# Fitting a minibinder to a greasy patch with a polar rim

How do you grip a surface where small hydrophobic side chains sit among charges, amides and exposed backbone? Covering the greasy parts pushes water away from their polar neighbours, which then need new partners. That is the problem posed by this site, a stretch of helix and loop on a cysteine hydrolase from Pseudomonadota.

The target sequence: MNPSGNTALVIIDMQVSLMDENPWQPQPVIATINRLIHQARETDAVVCFVWDERVEPDAGILPVLSQQPSDWTQSKHFRDAFMDTTLHQRLQQAGVRRLVMTGMQTDYCVDTSCRAAAALGYEVILVSDGHTTPDSDQLTGEQIVRHHNRILNNHLAGQGSIAVVPAAEVIF

The starting minibinder, 66 residues long: MLTEENRKELEKLARYFPMSEASMIALAETMELYRAGLITDEEYRETYNKIMDYEIDKFEEERKNQ

A model of the two together, with the target as the first chain:
């Protein structure tokens, strides 16, 4: 019995028009996500691109991301990547128990989806240097990212959990 | 010669990530081969991703030296 081989990389809403909202340090996050994609493929882990249908005018996934035809795609229309989608069913059918979470926006879709995944029973690994968001009226994007890395770490949700881990320490 | 669609795609890529002139030329050539039917979907995606990997590695290396 070896449950460690059932991990998915989940890339939330790395979409063209969201990048136009000027997230904090977007190029380092892009680079981190591309490194994780290659690591996931080396172990045959699922790579799943989630995209929000409501993003305008360009909902396209960033062309610089190393997407391949065999990768999963999942559209959504709520912040919660699982709400009214088949993502949970697909992950269960693939035997996935652990989610490596990346993307944007830290304080919206990433926050909501990490907590929803934990409540569904997943072991969630939020990649500390793999998510970003723009400034808000009260906080810079950097402050939001660092705050979320603090508050989501060691989150327990019944049988599920969230841990915050830098990309260099992620194991697929 | 690039189509307008392919030129726009290259501009979009360069807008969000630093791209060298050499990589942009290589991408343009790859897009032309694909449009001409001279490489498969798999070959196109593999070449595209290798060029992106080069730029990602370059970006990471330059960050270490700052």
């Amino acid at each position: 019995m070896n449950p460690s081989g059932n991990t998915a990389l989940v890339i939330i809403d790395m979409q063209v028009s969201l990048m136009d909202e000027n997230p904090w340090q977007p190029q380092p996050v892009i680079a981190t996500i591309n490194r994780l994609i290659h690591q996931a493929r080396e172990t045959d882990a699922v790579v799943c691109f989630v995209w929000d249908e409501r993003v305008e005018p360009d909902a396209g996934i960033l062309p610089v991301l190393s997407q391949q035809p065999s990768d999963w795609t999942q559209s959504k229309h709520f912040r919660d990547a699982f709400m009214d989608t088949t993502l949970h069913q697909r992950l269960q059918q693939a035997g996935v128990r652990r989610l490596v979470m990346t993307g944007m926006q830290t304080d919206y879709c990433v926050d909501t989806s990490c907590r929803a995944a934990a409540a569904l029973g997943y072991e969630v690994i939020l990649v500390s240097d793999g998510h970003t968001t723009p400034d808000s009226d009260q906080l810079t994007g950097e402050q939001i990212v660092r705050h979320h890395n603090r508050i989501l770490n060691n989150h327990l949700a019944g049988q599920g959990s969230i841990a915050v881990v830098p990309a260099a320490e992620v194991i697929f | 010669m690039l189509t307008e669609e392919n030129r726009k795609e290259l501009e979009k890529l360069a807008r969000y990530f630093p791209m060298s002139e050499a990589s942009m030329i290589a991408l343009a050539e790859t897009m032309e081969l694909y449009r001409a039917g001279l490489i498969t979907d798999e070959e196109y995606r593999e070449t595209y991703n290798k060029i992106m990997d080069y730029e990602i590695d370059k970006f990471e290396e330059e960050r270490k030296n700052q």

All structures and binding outcomes here are computed, and none has been measured. Each mutant is built from and compared with the incumbent, the best design so far, and its changes carry forward only if it takes over.

## 1. K12R

In the binder's first helix, K12 forms a salt bridge with target D58 and rests against target V16 and P63. My read on the prediction for K12R is a probable loss in affinity. Arginine keeps the bridge and the V16 contact but leaves P63, suggesting that shape matters here as well as charge.

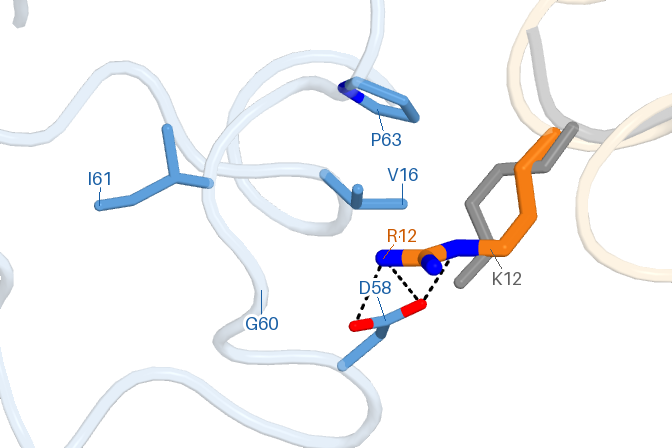
K12R near target V16, D58 and P63, with the old side chain gray, the new one orange and target residues blue. Only one of the repeated predictions is pictured each time, with dashes for its possible hydrogen bonds; the text goes by what most predictions agree on, which may be fewer bonds.

## 2. T47R+D53E+R63L

In the binder's third helix, T47 has no lasting target contact, D53 hydrogen-bonds to target H38, and R63 leans on target P28. Following these changes, predicted binding is greatly reduced. R47 finds no partner, E53 only grazes H38, and L63 lets go of P28. Either lost interaction could be responsible.

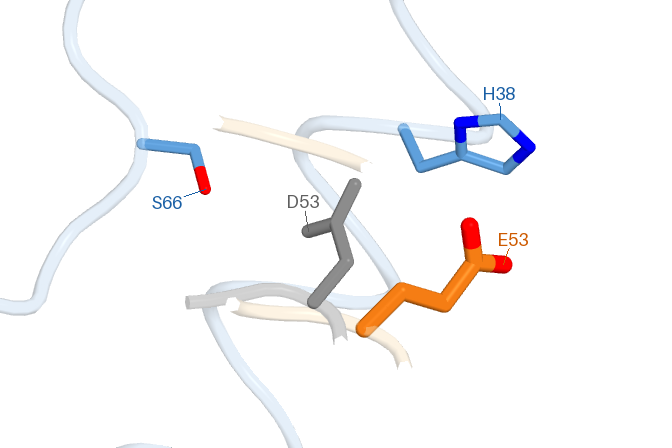
D53E beside target H38 and S66.

## 3. Y16M+F59S

Binder Y16 nestles among target V16, M19, D20 and L62 and hydrogen-bonds to D20, while binder F59 covers target Q27, P28 and A31. For Y16M+F59S, modelled binding is far lower. The mutant cannot be placed reliably on the target, plausibly because both contacting helices have lost an aromatic anchor.

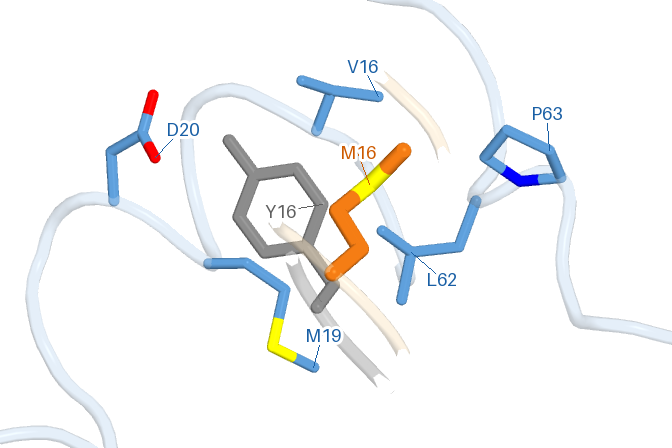
Y16M laid onto the incumbent's pose, among target V16, M19, D20 and L62.

## 4. R15K+M52K

Binder R15 pairs with target D20, and binder M52 lies against target V64. The prediction marks this mutant as probably a better binder, and it becomes the incumbent.

K15 preserves the salt bridge. K52 still touches V64 and adds hydrogen bonds to the target backbone at P63 and L65. Lysine seems well suited to this loop, offering a greasy stem to the valine and a charged tip to the carbonyls, though neither change is tested alone. Nearby, binder L13 gains contact with P63 and V64, while binder Y48 loses its hold on P63 and binder K12 leaves target V16.

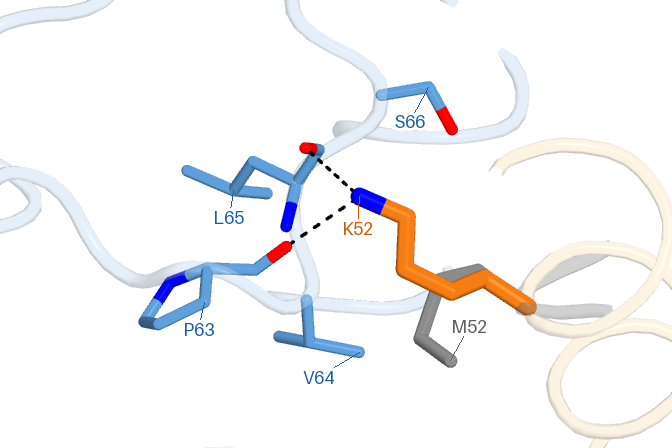
M52K beside target P63, V64, L65 and S66.

## 5. E9N+K52M+I56L

Binder E9 touches target P63, K52 bonds to the target loop's backbone, and I56 sits against the target helix at A31 and N34. I read the computed result as a large loss in affinity. No dependable pose emerges. Giving up the lysine's hydrogen bonds may contribute, but the starting design docks with methionine there, so the other changes are suspects too.

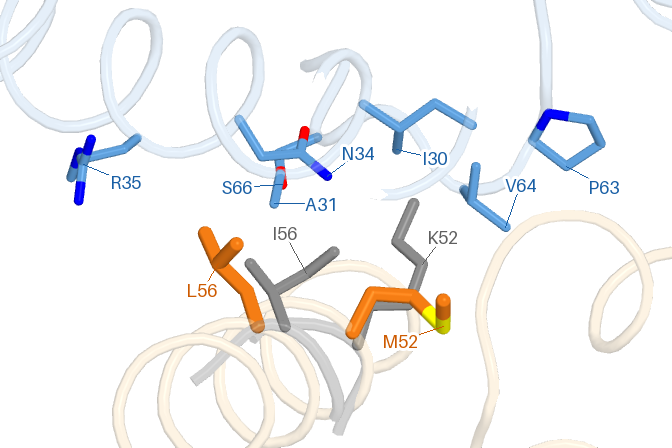
I56L and K52M with target A31, N34, P63 and V64.

## 6. E9M

This time binder E9, resting on target P63, changes alone. Following E9M, predicted binding is essentially unaltered, and the incumbent stays. Methionine touches the same proline, so the contact probably depends on side-chain carbons more than on charge.

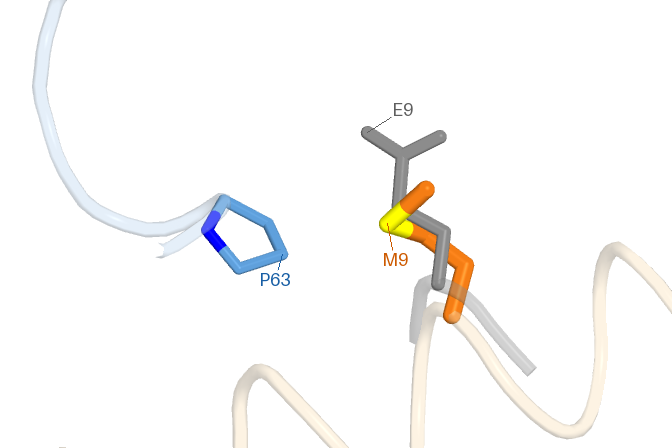
E9M next to target P63.

## 7. Y16L

Binder Y16 lays its ring among target V16, M19 and L62 and hydrogen-bonds to target D20. For Y16L, expected binding is much lower, and no convincing complex forms. This single change shows how much the model depends on the tyrosine. Leucine is hydrophobic too, but it lacks both the broad ring and the hydroxyl, and either could be what the site misses.

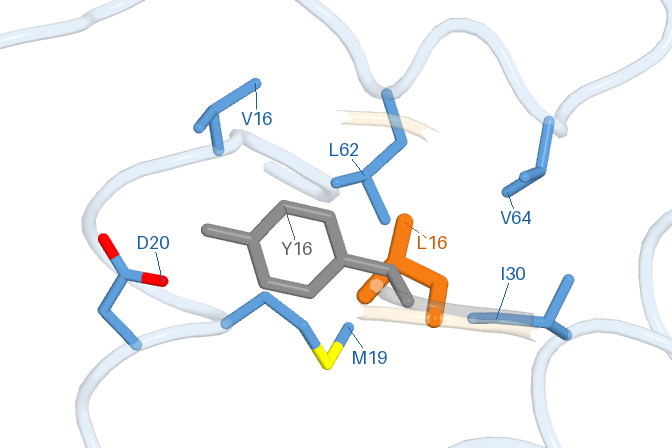
Y16L among target V16, M19, D20 and L62.

## 8. K12R+P18S

Binder K12 bridges to target D58 and touches P63, while P18, in a binder loop, meets target Q27. The computed verdict is a much worse binder, with no trustworthy pose. K12R was already unfavorable alone, and replacing a rigid proline may also loosen the loop just after binder Y16.

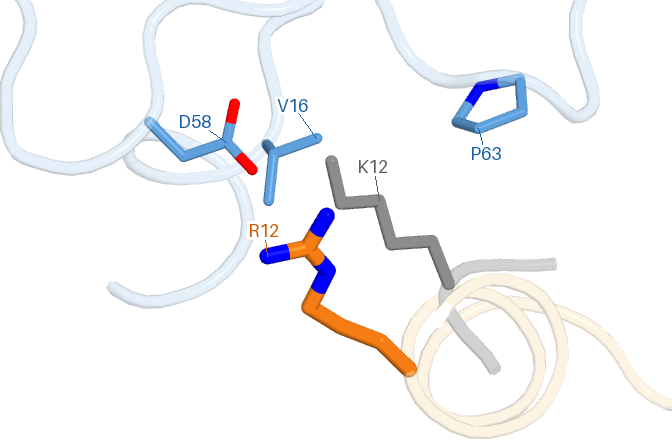
K12R laid onto the incumbent's pose, near target V16, D58 and P63.

## 9. E9T+Y16K+P18I

Binder E9 and P18 touch target P63 and Q27 respectively, and Y16 fills the patch beside target D20. My read on this prediction is a steep drop in affinity. The binder's placement becomes uncertain. Lysine could in principle pair with D20, but it cannot supply a flat ring. That fits the earlier Y16 replacements, although the accompanying changes blur the blame.

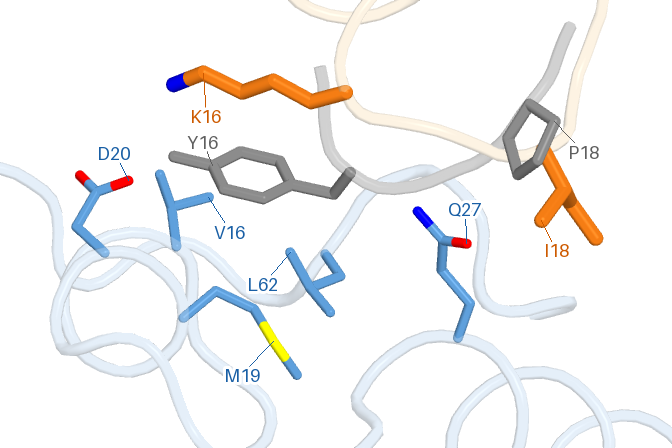
Y16K and P18I laid onto the incumbent's pose, with target M19, D20, Q27 and L62.

## 10. E9M+K12E

Binder E9 and K12 both contact target P63, and K12 also pairs with target D58. Following E9M+K12E, modelled binding is sharply reduced, leaving no reliable structure to inspect. Since E9M alone was neutral, the charge reversal is the likely cause: it would set one carboxylate against another.

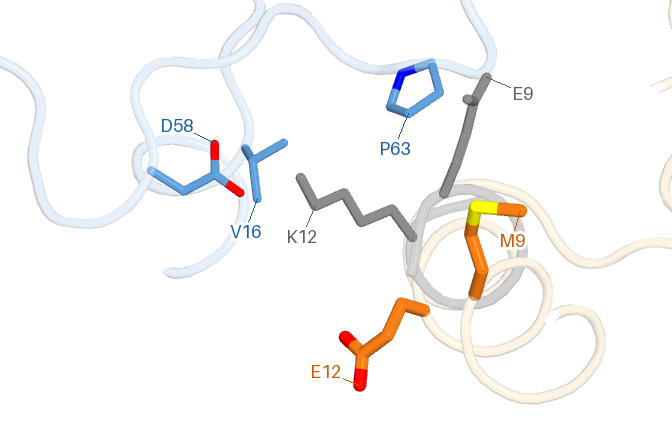
K12E and E9M laid onto the incumbent's pose, near target V16, D58 and P63.

## 11. N49D

Binder N49 rests against S66 in the target loop. For N49D, predicted binding is higher, making this the new incumbent. Aspartate trades that contact for a hydrogen bond to target Q68. It is nearly the same size as asparagine but a stronger hydrogen-bond acceptor, which may suit this polar stretch.

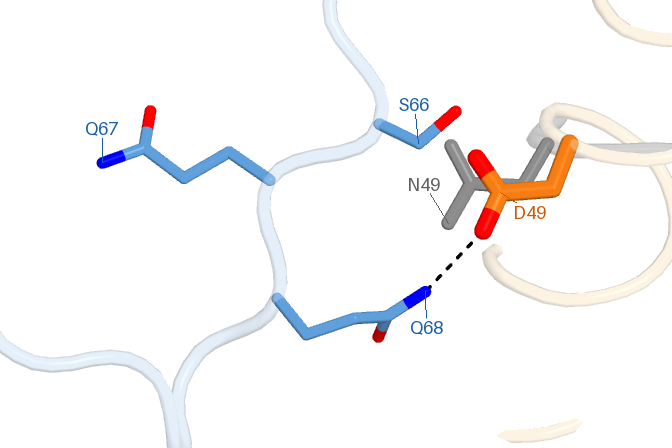
N49D beside target S66, Q67 and Q68.

## 12. I56L

In the incumbent, binder I56 presses on target A31. The model flags I56L as a far worse binder and cannot settle on a pose. Leucine has the same atoms but branches one carbon farther out, so the fit against this target helix appears very sensitive to shape. The same change could explain mutant 5.

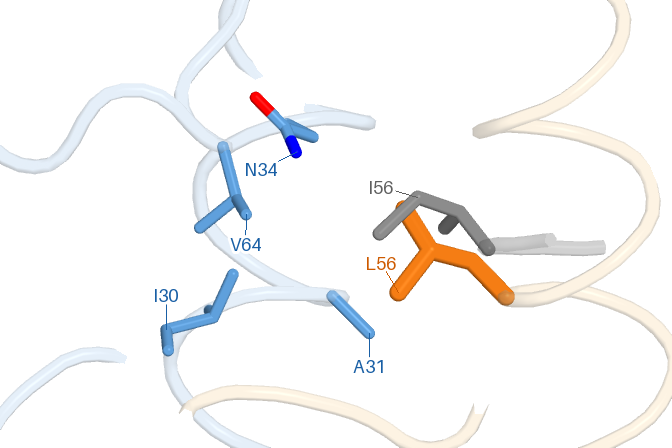
I56L with target I30, A31, N34 and V64.

## 13. L13M+I56V

Binder L13 covers target P63 and V64, and I56 meets target A31. I read the prediction as a probable loss in affinity. M13 keeps the same partners, and V56 touches both A31 and target N34, so the contacts do not explain the decline.

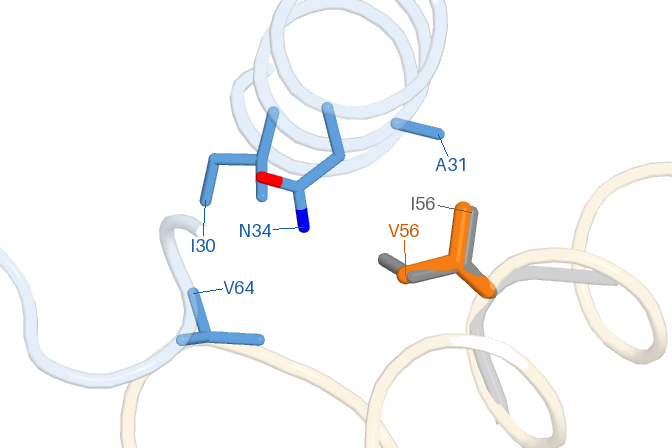
I56V with target I30, A31, N34 and V64.

## 14. K64R

Binder K64, near the end of the third helix, makes no persistent contact with the target. Following K64R, computed binding is about the same, and the change is not kept. Arginine finds no partner either, so the swap probably goes unnoticed at the interface.

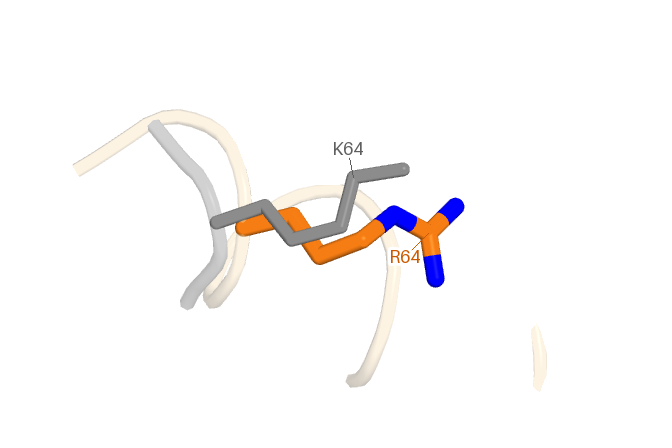
K64R, with no target residue close enough to draw.

## 15. R45Y+I56V

Binder R45 lies on target P69, and I56 on target A31. For R45Y+I56V, expected binding is lower. Y45 spans target Q68 and P69, V56 retains A31, and binder E60 picks up target R35, none of which looks harmful. Suspicion falls on I56V, shared with mutant 13, because the smaller valine may fill the space less snugly.

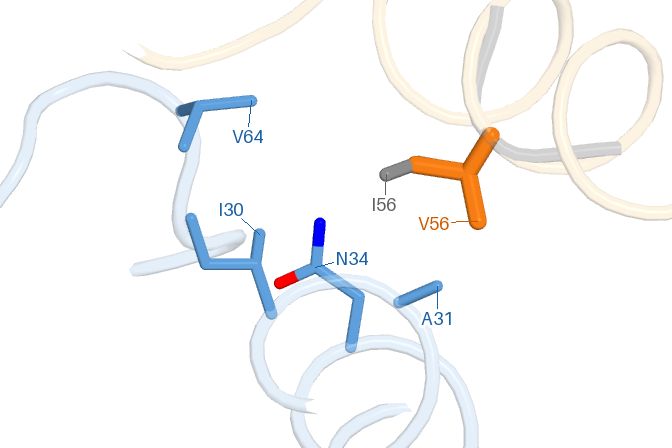
I56V facing target I30, A31, N34 and V64.

## 16. D49N+K52Y+R63L

Binder D49 hydrogen-bonds to target Q68, K52 bonds to the target backbone at P63 and L65, and R63 touches target P28. The prediction labels this a much worse binder. N49 returns to target S66, Y52 touches target V64 without the backbone bonds, and L63 loses P28. The binder's first helix also sheds contacts with P63 and V64. The missing hydrogen bonds are a plausible cause, though no change is isolated.

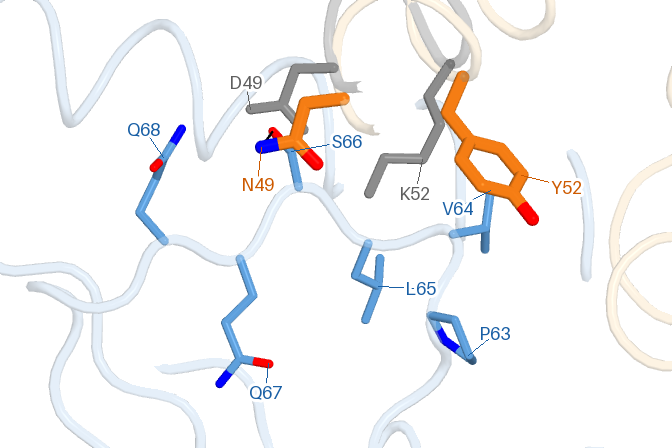
K52Y and D49N along the target loop from P63 to Q68.

## 17. L13M+R45Y+Y48M

Binder L13 sits on target P63 and V64, R45 touches target P69, and Y48 only brushes P63. My read on the computed result is a probable gain in affinity, and all three changes are kept.

M13 holds the same partners, Y45 spreads over target Q68 and P69, and M48 has no stable contact. Binder D49 now hydrogen-bonds to target S66 and binder D57 pairs with target R35, while binder F59 leaves target A31. No single change can claim the credit. However, L13M and R45Y each lost when paired with I56V, which strengthens the case against that valine.

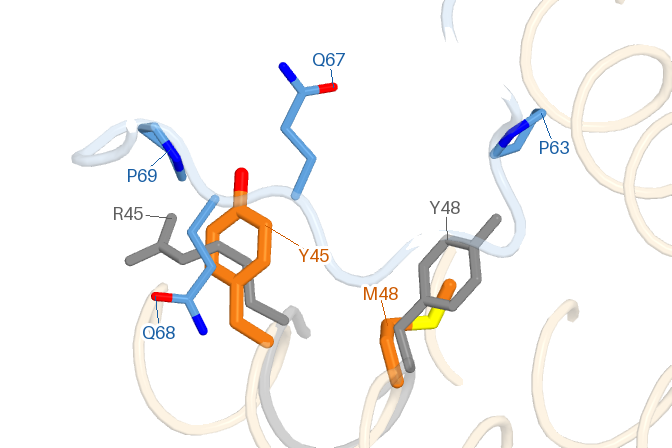
R45Y and Y48M near target P63, Q67, Q68 and P69.

## What this target wants

Mutant 17 is the best design overall and is predicted to bind far better than the start. It carries L13M+R15K+R45Y+Y48M+N49D+M52K.

Its sequence: MLTEENRKELEKMAKYFPMSEASMIALAETMELYRAGLITDEEYYETMDKIKDYEIDKFEEERKNQ

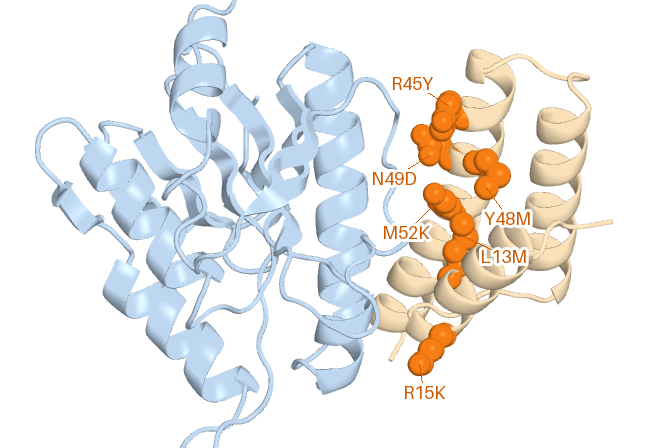
The final complex, with the target pale blue, the binder pale orange and side chains that differ from the start as orange spheres.

The predictions favor a precisely shaped hydrophobic centre. On the binder, that means tyrosine at 16 to cover target V16, M19 and L62 while bonding to D20, and isoleucine at 56 against target A31 and N34. Binder M13, F17, Y45 and F59 extend the packing, though their individual contributions are untested.

Around that centre, they favor matched polar partners: binder lysines at 12 and 15 for target D58 and D20, lysine at 52 for the backbone of target P63 and L65, and aspartate at 49 for target S66 or Q68. Binder positions 9 and 64 each tolerate the change tried there alone.

The predictions argue against replacing binder Y16, putting arginine or glutamate at 12, or using leucine or valine at 56. Giving up binder P18, K52 or R63 also looks risky, though that evidence comes only from combined changes. On this surface, even a conservative swap can be costly in the model if it alters a side chain's shape.